The target is a NO VEIN C-terminal domain-containing protein from Lentzea, and the sequence used may represent only one domain of it. Its binding site is largely helical, with loops at the edges, and the binder is a 66-residue miniprotein.

Target sequence: MRGDEAIVVRMFVTWLKSEGWTIDALRDHWDVIASKNGETLYCEAKGETSEPGLDIHTAYGQIICRQGEVDEQTARYCLVIRDEPRSLRAALRAPARVRTLLRTSIYAVAHDGAVRIV

Starting binder: MSRSEKYAAIFSAFLNFYLANPGPTNEELRAFMRQAFRAMRAADDDDDDDDDELERQLERFLERLR

Co-folded model of the target and the binder:
């Protein structure tokens, strides 16, 4: 549980590299920043927790506010979570229309490091 | 209010308004979110530098909505 966010970040970074992304230097408190073909991805990650609802709502709030510091109008954002039912339910409380408005995609990381887009 | 609680409150206000008001204009959403954040600050008597920074960040996000 504690320290799981760091593990999720490492697994997600490994996956991004395998998909051809370059990992950029961190700025403005994002957990991961990556670029590929002129597109930049700004990511907030959450590890497994006893209260996924609060942690995930906090992560969405962080994405909202931290977008204000991103100058690229075409930047995209990621919420990175564990691939487990409680985290998925919490993240999906934001319906697709809201996630589109936030320009945010959900990525789920399994314990073995497998990554899928939700 | 902790910083994490402020982030969660911002998202909850955003989500709940959008769900309760099908198809809001961006201006309606901007107006609601500005009012909601100021109400949150007013209810929390401890204004600090974090609240000023969050308000600036939120305002930039709201101005960029499309």
């Amino acid at each position: 549980m504690r320290g799981d966010e760091a593990i999720v970040v490492r697994m997600f970074v490994t996956w991004l590299k395998s998909e051809g992304w370059t990992i950029d230097a961190l700025r403005d408190h994002w957990d991961v920043i990556a670029s590929k073909n002129g597109e930049t991805l700004y990511c907030e990650a959450k590890g497994e927790t006893s209260e996924p609802g609060l942690d995930i709502h906090t992560a969405y709030g962080q994405i909202i506010c931290r977008q204000g510091e991103v100058d690229e109008q075409t930047a995209r954002y990621c919420l990175v979570i564990r691939d487990e039912p409680r985290s998925l339910r919490a993240a999906l409380r934001a319906p697709a229309r809201v996630r589109t408005l936030l320009r945010t995609s959900i990525y789920a990381v399994a314990h073995d490091g497998a990554v899928r887009i939700v | 209010m902790s910083r994490s609680e402020k982030y969660a409150a911002i998202f909850s206000a955003f989500l709940n308004f959008y769900l309760a008001n099908p198809g809001p204009t961006n201006e309606e959403l901007r107006a609601f979110m500005r009012q909601a954040f100021r109400a949150m600050r007013a209810a929390d008597d401890d204004d600090d530098d974090d609240d000023d920074e969050l308000e600036r960040q939120l305002e930039r996000f709201l101005e960029r909505l499309r």

On the target, the site comprises a helical stretch from Gly53 to Glu69, the loop that follows, and a second segment from Arg93 to Arg103. The binder meets it with its first and third helices. All structures here are computed, and every statement about binding is a prediction drawn from the modelled interface, not a measurement. Each candidate is compared with the parent sequence, the highest-ranked design up to that point. Replacements are made together, so their individual effects can only be inferred.

The first candidate carries A8Q, R64S and L65W. The binder's Ala8 touches target His57, Arg64 hydrogen-bonds to the backbone of Gln67, Gly68 and Val70 and pairs with Asp71, and Leu65 rests against Leu101. The result is a predicted loss. Gln8 gains a hydrogen bond to Thr58, but Ser64 is probably too short to replace the arginine's network, and Trp65 only grazes Leu101.

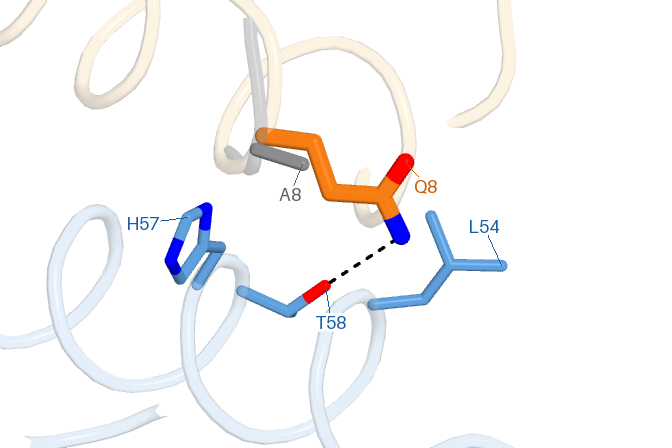
A8Q beside target Leu54, His57 and Thr58, with the old side chain gray, the new one orange and target residues blue. Each close-up shows one of several predicted models, with close polar atoms joined by dashes; the text goes by what most predictions agree on, which may be fewer bonds.

I10V, F61L and R64S alter the binder's contacts with Ile64 and Cys65 (Ile10), with Ile64, Gln67 and Leu102 (Phe61), and with the loop (Arg64). This candidate ranks far worse. Val10 stays engaged, but Leu61 and Ser64 lose the target and the binder's Arg60 parts from Glu69, suggesting a loosened third helix.

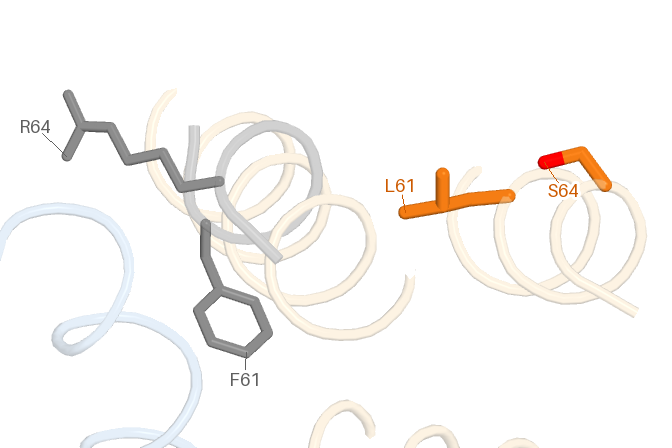
F61L and R64S, with the old binder laid onto the new pose and no target residue close enough to draw.

Next come S4Q, Y7Q and L15D. The binder's Ser4 makes a backbone hydrogen bond with Thr58, Tyr7 covers Thr58, Gly61, Gln62 and Cys65, and Leu15 touches Val98. A large loss is predicted, and the binder cannot be placed reliably. Setting a carboxylate against nonpolar Val98 is a plausible cause.

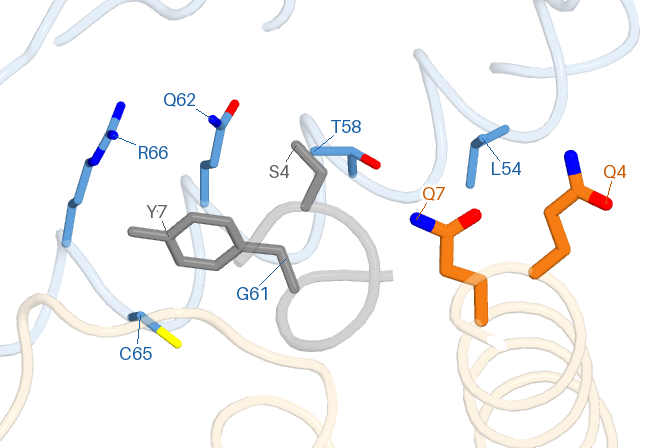
Y7Q and S4Q laid onto the earlier pose, near target Thr58, Gly61, Gln62 and Cys65.

A8Y, Y18V and L19K change both ends of the first helix's binding face, where Ala8 meets target His57, Tyr18 meets Arg97, Val98 and Leu101, and Leu19 meets Pro95. The candidate ranks better and becomes the parent sequence. Tyr8 extends to Leu54, while Val18 and Lys19 keep their predecessors' partners and add backbone hydrogen bonds with Arg97. Wider coverage by the ring and a closer approach to Arg97 may outweigh a few contacts lost elsewhere.

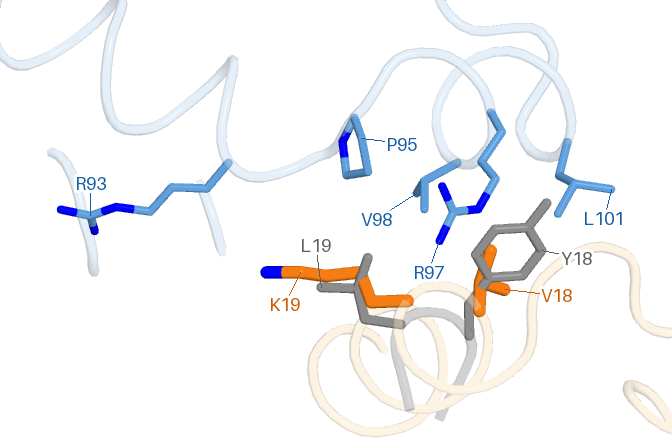
Y18V and L19K beside target Pro95, Arg97, Val98 and Leu101.

On this background, Y7Q, S12K and P24A replace the tyrosine spanning target Thr58 to Cys65, a serine hydrogen-bonded to His57, and a loop proline without a steady partner. A predicted gain follows, and all three are carried forward. Gln7 touches only Gly61 and Gln62, Lys12 keeps the His57 bond, and Ala24 forms a backbone hydrogen bond with Arg97. Removing proline frees a backbone amide and relaxes the loop, which may permit that bond. The binder's Tyr8 also reaches Thr58, and Phe11 regains Ala94.

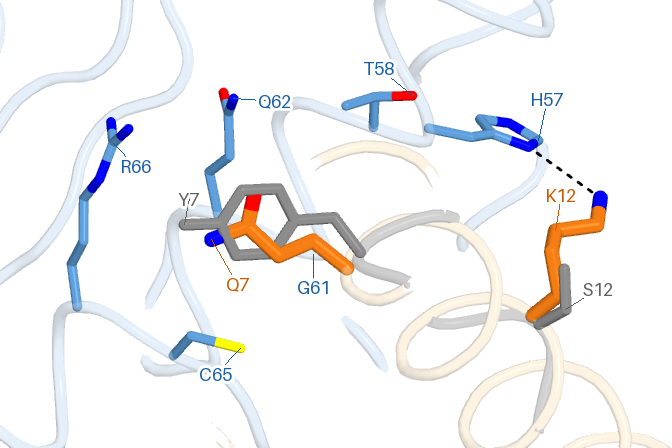
Y7Q and S12K near target His57, Gly61 and Gln62.

S2T, T25S and M40I involve binder residues with no lasting target contact. The ranking is essentially unchanged, and the parent sequence is retained. The new residues also stay off the interface, which probably explains their neutrality.

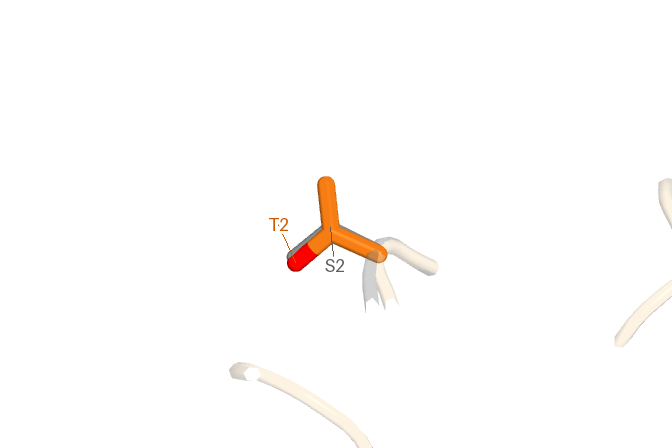
S2T, with no target residue close enough to draw.

In the candidate with S4D, F11K and V18S, the outgoing Ser4 only brushes target Thr58, Phe11 sits among His57, Tyr60, Ile64 and Ala94, and Val18 lies against Arg97, Val98 and Leu101. It ranks far worse and yields no dependable binding geometry. Lysine and serine probably suit these largely nonpolar surroundings poorly, since burying polar groups costs them their hydration.

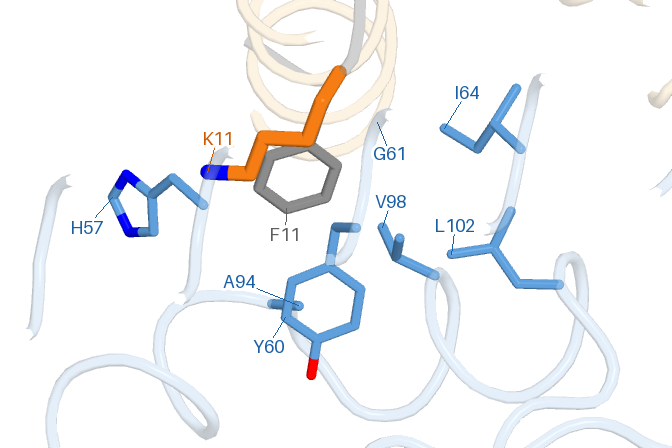
F11K among target His57, Tyr60, Ile64 and Ala94.

F11Y, F14R and K19Q alter the same Phe11, along with Phe14, which contacts target Ile64, Val98, Leu101 and Leu102, and Lys19, next to Pro95. The predicted loss is large, with the binder's position left uncertain. Arginine in an aliphatic patch is the likeliest cause, although the added hydroxyl of Tyr11 may contribute.

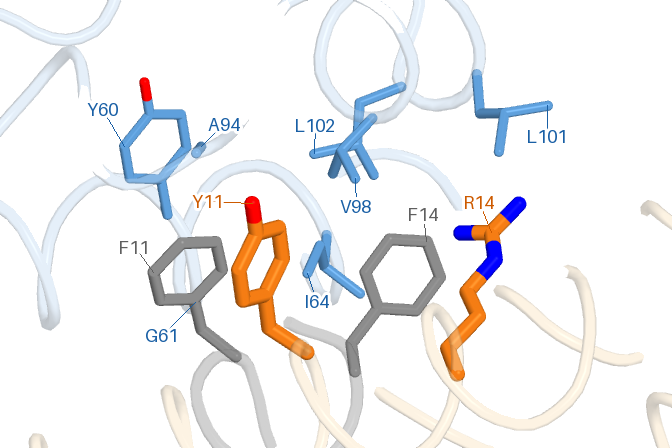
F11Y and F14R near target Tyr60, Ile64, Val98, Leu101 and Leu102.

Another candidate combines Q7M, R56K and Q57H. The binder's Gln7 touches Gly61 and Gln62, Arg56 forms a salt bridge with Glu69, and Gln57 contacts Cys65 and hydrogen-bonds to Glu69. It ranks worse. Met7 adds contact with Cys65, but neither Lys56 nor His57 of the binder preserves the polar link to Glu69, which may cost more than the methionine returns.

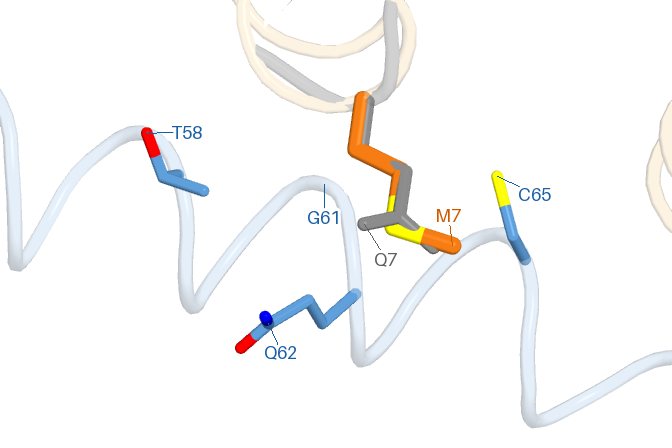
Q7M beside target Gly61, Gln62 and Cys65.

Y8L, I10V and Q57V act on the binder's Tyr8 (against Leu54, His57 and Thr58), Ile10 (against Ile64) and Gln57 (bonded to Glu69). Here a loss is predicted. Val10 still meets Ile64, but Leu8 falls short of Leu54 and Val57 cannot hydrogen-bond through its side chain. Reduced coverage at position 8 is a likely contributor.

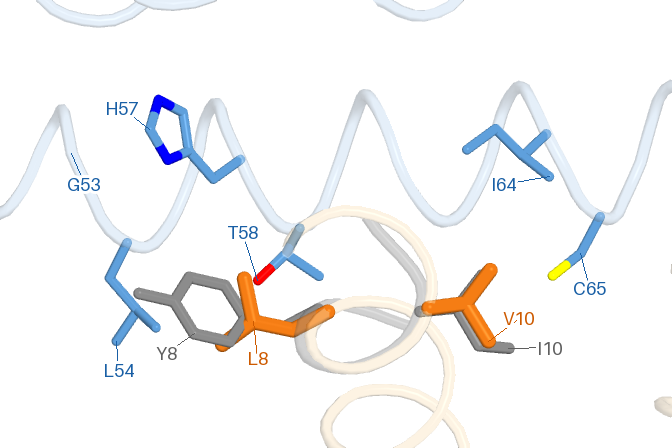
Y8L and I10V near target Leu54, His57, Thr58 and Ile64.

Y8V, F14I and L65M exchange that tyrosine, the phenylalanine on the target's aliphatic patch, and the leucine beside Leu101. This combination ranks worse. Val8 retains only Thr58, Ile14 scarcely reaches Ile64, and Met65 skims Leu101. Neighbouring first-helix contacts disappear too, suggesting that hydrophobicity cannot substitute for the reach of an aromatic ring.

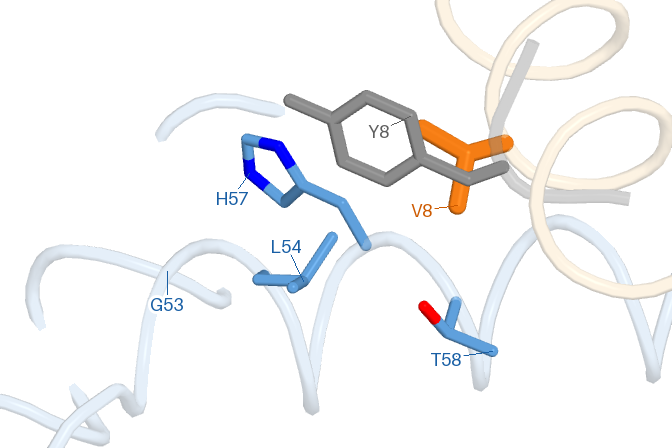
Y8V beside target Leu54, His57 and Thr58.

With V18A, Q57M and R64I, the binder residues affected are those facing Arg97, Val98 and Leu101, facing Cys65 and Glu69, and bonded to Gln67, Val70 and Asp71, respectively. A large predicted loss results, without a trustworthy arrangement of the complex. Isoleucine offers the loop no side-chain hydrogen bonds and alanine covers less than valine, so both helices may lose their hold.

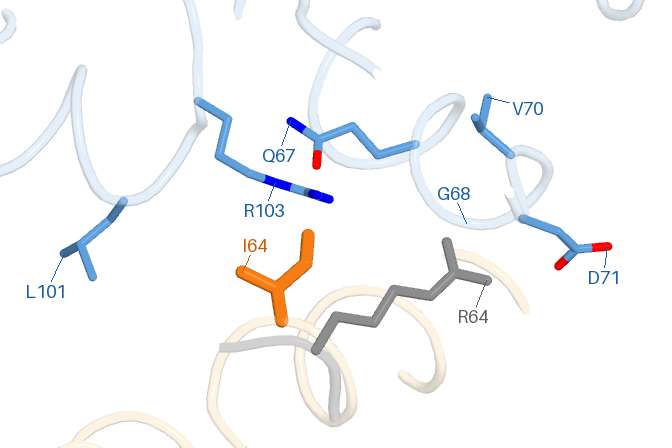
R64I laid onto the earlier pose, near target Gln67, Val70 and Asp71.

Q7Y, F11E and V18F change the glutamine over target Gly61 and Gln62, the phenylalanine between His57 and Ala94, and the valine at Val98. The candidate ranks far worse. Tyr7 recovers its original contacts and Phe18 keeps the valine's partners, whereas Glu11 hydrogen-bonds to His57 but abandons Ile64 and Ala94. One polar bond appears to be poor compensation for a buried ring.

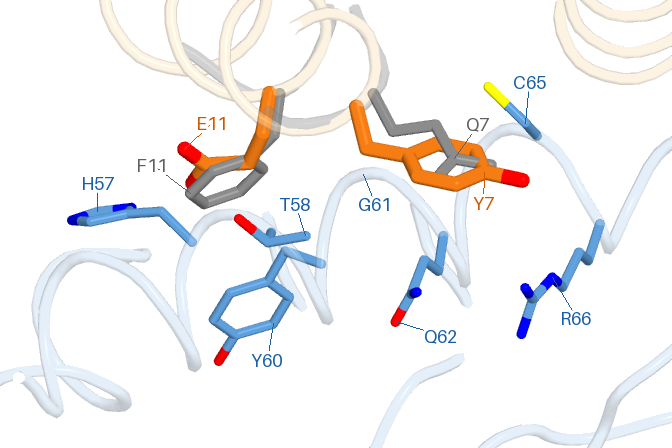
F11E and Q7Y near target His57, Tyr60, Gly61 and Cys65.

L15Y, L54W and Q57L are then tested. The binder's Leu15 touches Ala94 and Val98, its Leu54 touches Cys65, and Gln57 bonds to Glu69. The prediction is a large loss. Tyr15 leaves Val98 for Arg93, Ala94 and Pro95, perhaps because it is too bulky for the leucine's place. Trp54 finds no new partner, and Leu57 gives up Cys65 and the hydrogen bond.

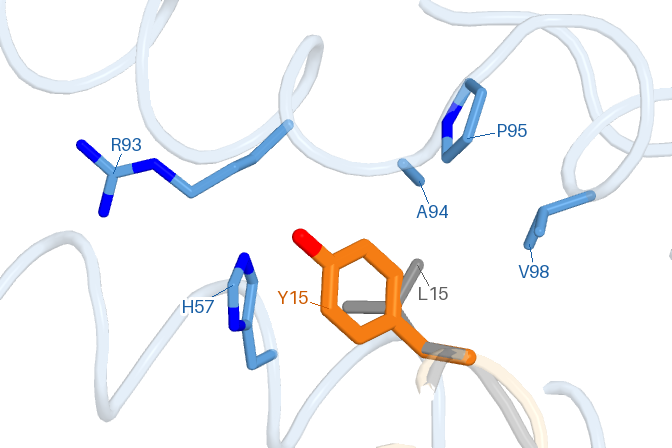
L15Y beside target Arg93, Ala94, Pro95 and Val98.

L15V, L58F and R60L replace the same Leu15, a leucine in marginal contact with target Ile64, and an arginine bonded to the Gly68 backbone and Asp71. This candidate ranks far worse. Phe58 does settle against Ile64, but Val15 trades Ala94 for Pro95 and Leu60 loses the polar bonds. The binder's Phe14 and Val18 also shed contacts, so disturbed nonpolar packing may compound the missing salt bridge.

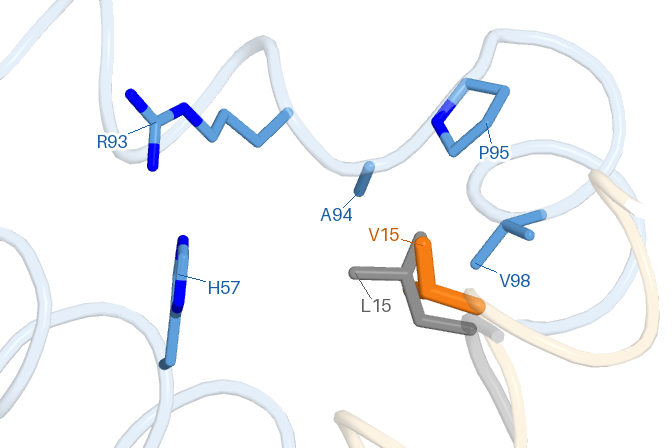
L15V beside target Ala94, Pro95 and Val98.

Q57M, R64Q and R66Q concern the glutamine bonded to target Glu69, the loop-binding Arg64, and an arginine that just reaches Gln73. The candidate ranks about level with the parent sequence, which is kept. Met57 retains Cys65 and Glu69 as neighbours, Gln64 hydrogen-bonds to the Val70 backbone and Arg103, and Gln66 is unengaged. Apparently neither the hydrogen bond from position 57 nor the salt bridge from position 64 is indispensable when other contacts stand in.

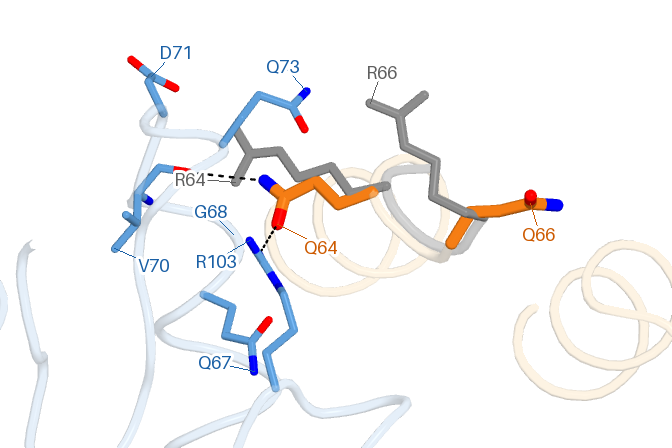
R64Q and R66Q near target Val70, Asp71, Gln73 and Arg103.

V18A, L58M and R64Y revisit the valine against target Arg97, Val98 and Leu101, the leucine near Ile64, and the arginine at the loop. The outcome is a predicted loss. Ala18 makes only a backbone hydrogen bond with Arg97, and Met58 has no steady contact. Tyr64 bonds to the Asp71 backbone and touches Gln73, which seemingly does not offset the vacated nonpolar surface and the arginine's lost bonds.

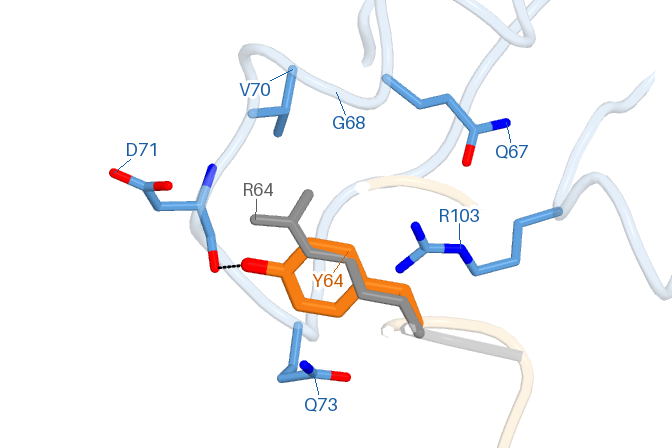
R64Y near target Val70, Asp71 and Gln73.

The best design overall is the fifth candidate, carrying Y7Q, A8Y, S12K, Y18V, L19K and P24A. It ranks better than the start, and its interface is predicted with confidence.

Final binder: MSRSEKQYAIFKAFLNFVKANPGATNEELRAFMRQAFRAMRAADDDDDDDDDELERQLERFLERLR

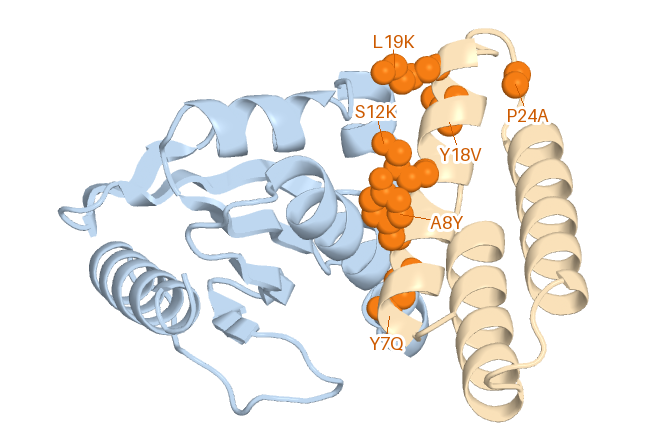
The final complex, with the target pale blue, the binder pale orange and side chains that differ from the start as orange spheres.

For this target, the predictions favor a nonpolar core on the binder's first helix: Phe11 and Phe14 against the surface formed by Tyr60, Ile64, Ala94, Val98, Leu101 and Leu102, supported by a medium-sized Leu15 and a compact Val18. At the edges they favor an aromatic Tyr8 over target Leu54, His57 and Thr58, a hydrogen-bonding residue at binder position 12, and a position 24 whose backbone can engage Arg97. On the third helix, they favor Phe61 against Ile64 and Leu102, arginines at 56 and 60 for the acidic Glu69 and Asp71, and a long hydrogen-bond donor, arginine or glutamine, at 64. The changes to avoid, each seen only in combination, are charges at binder positions 11, 14 and 15, smaller side chains at 8, 14, 18 and 61, and short or purely nonpolar residues facing the target's loop.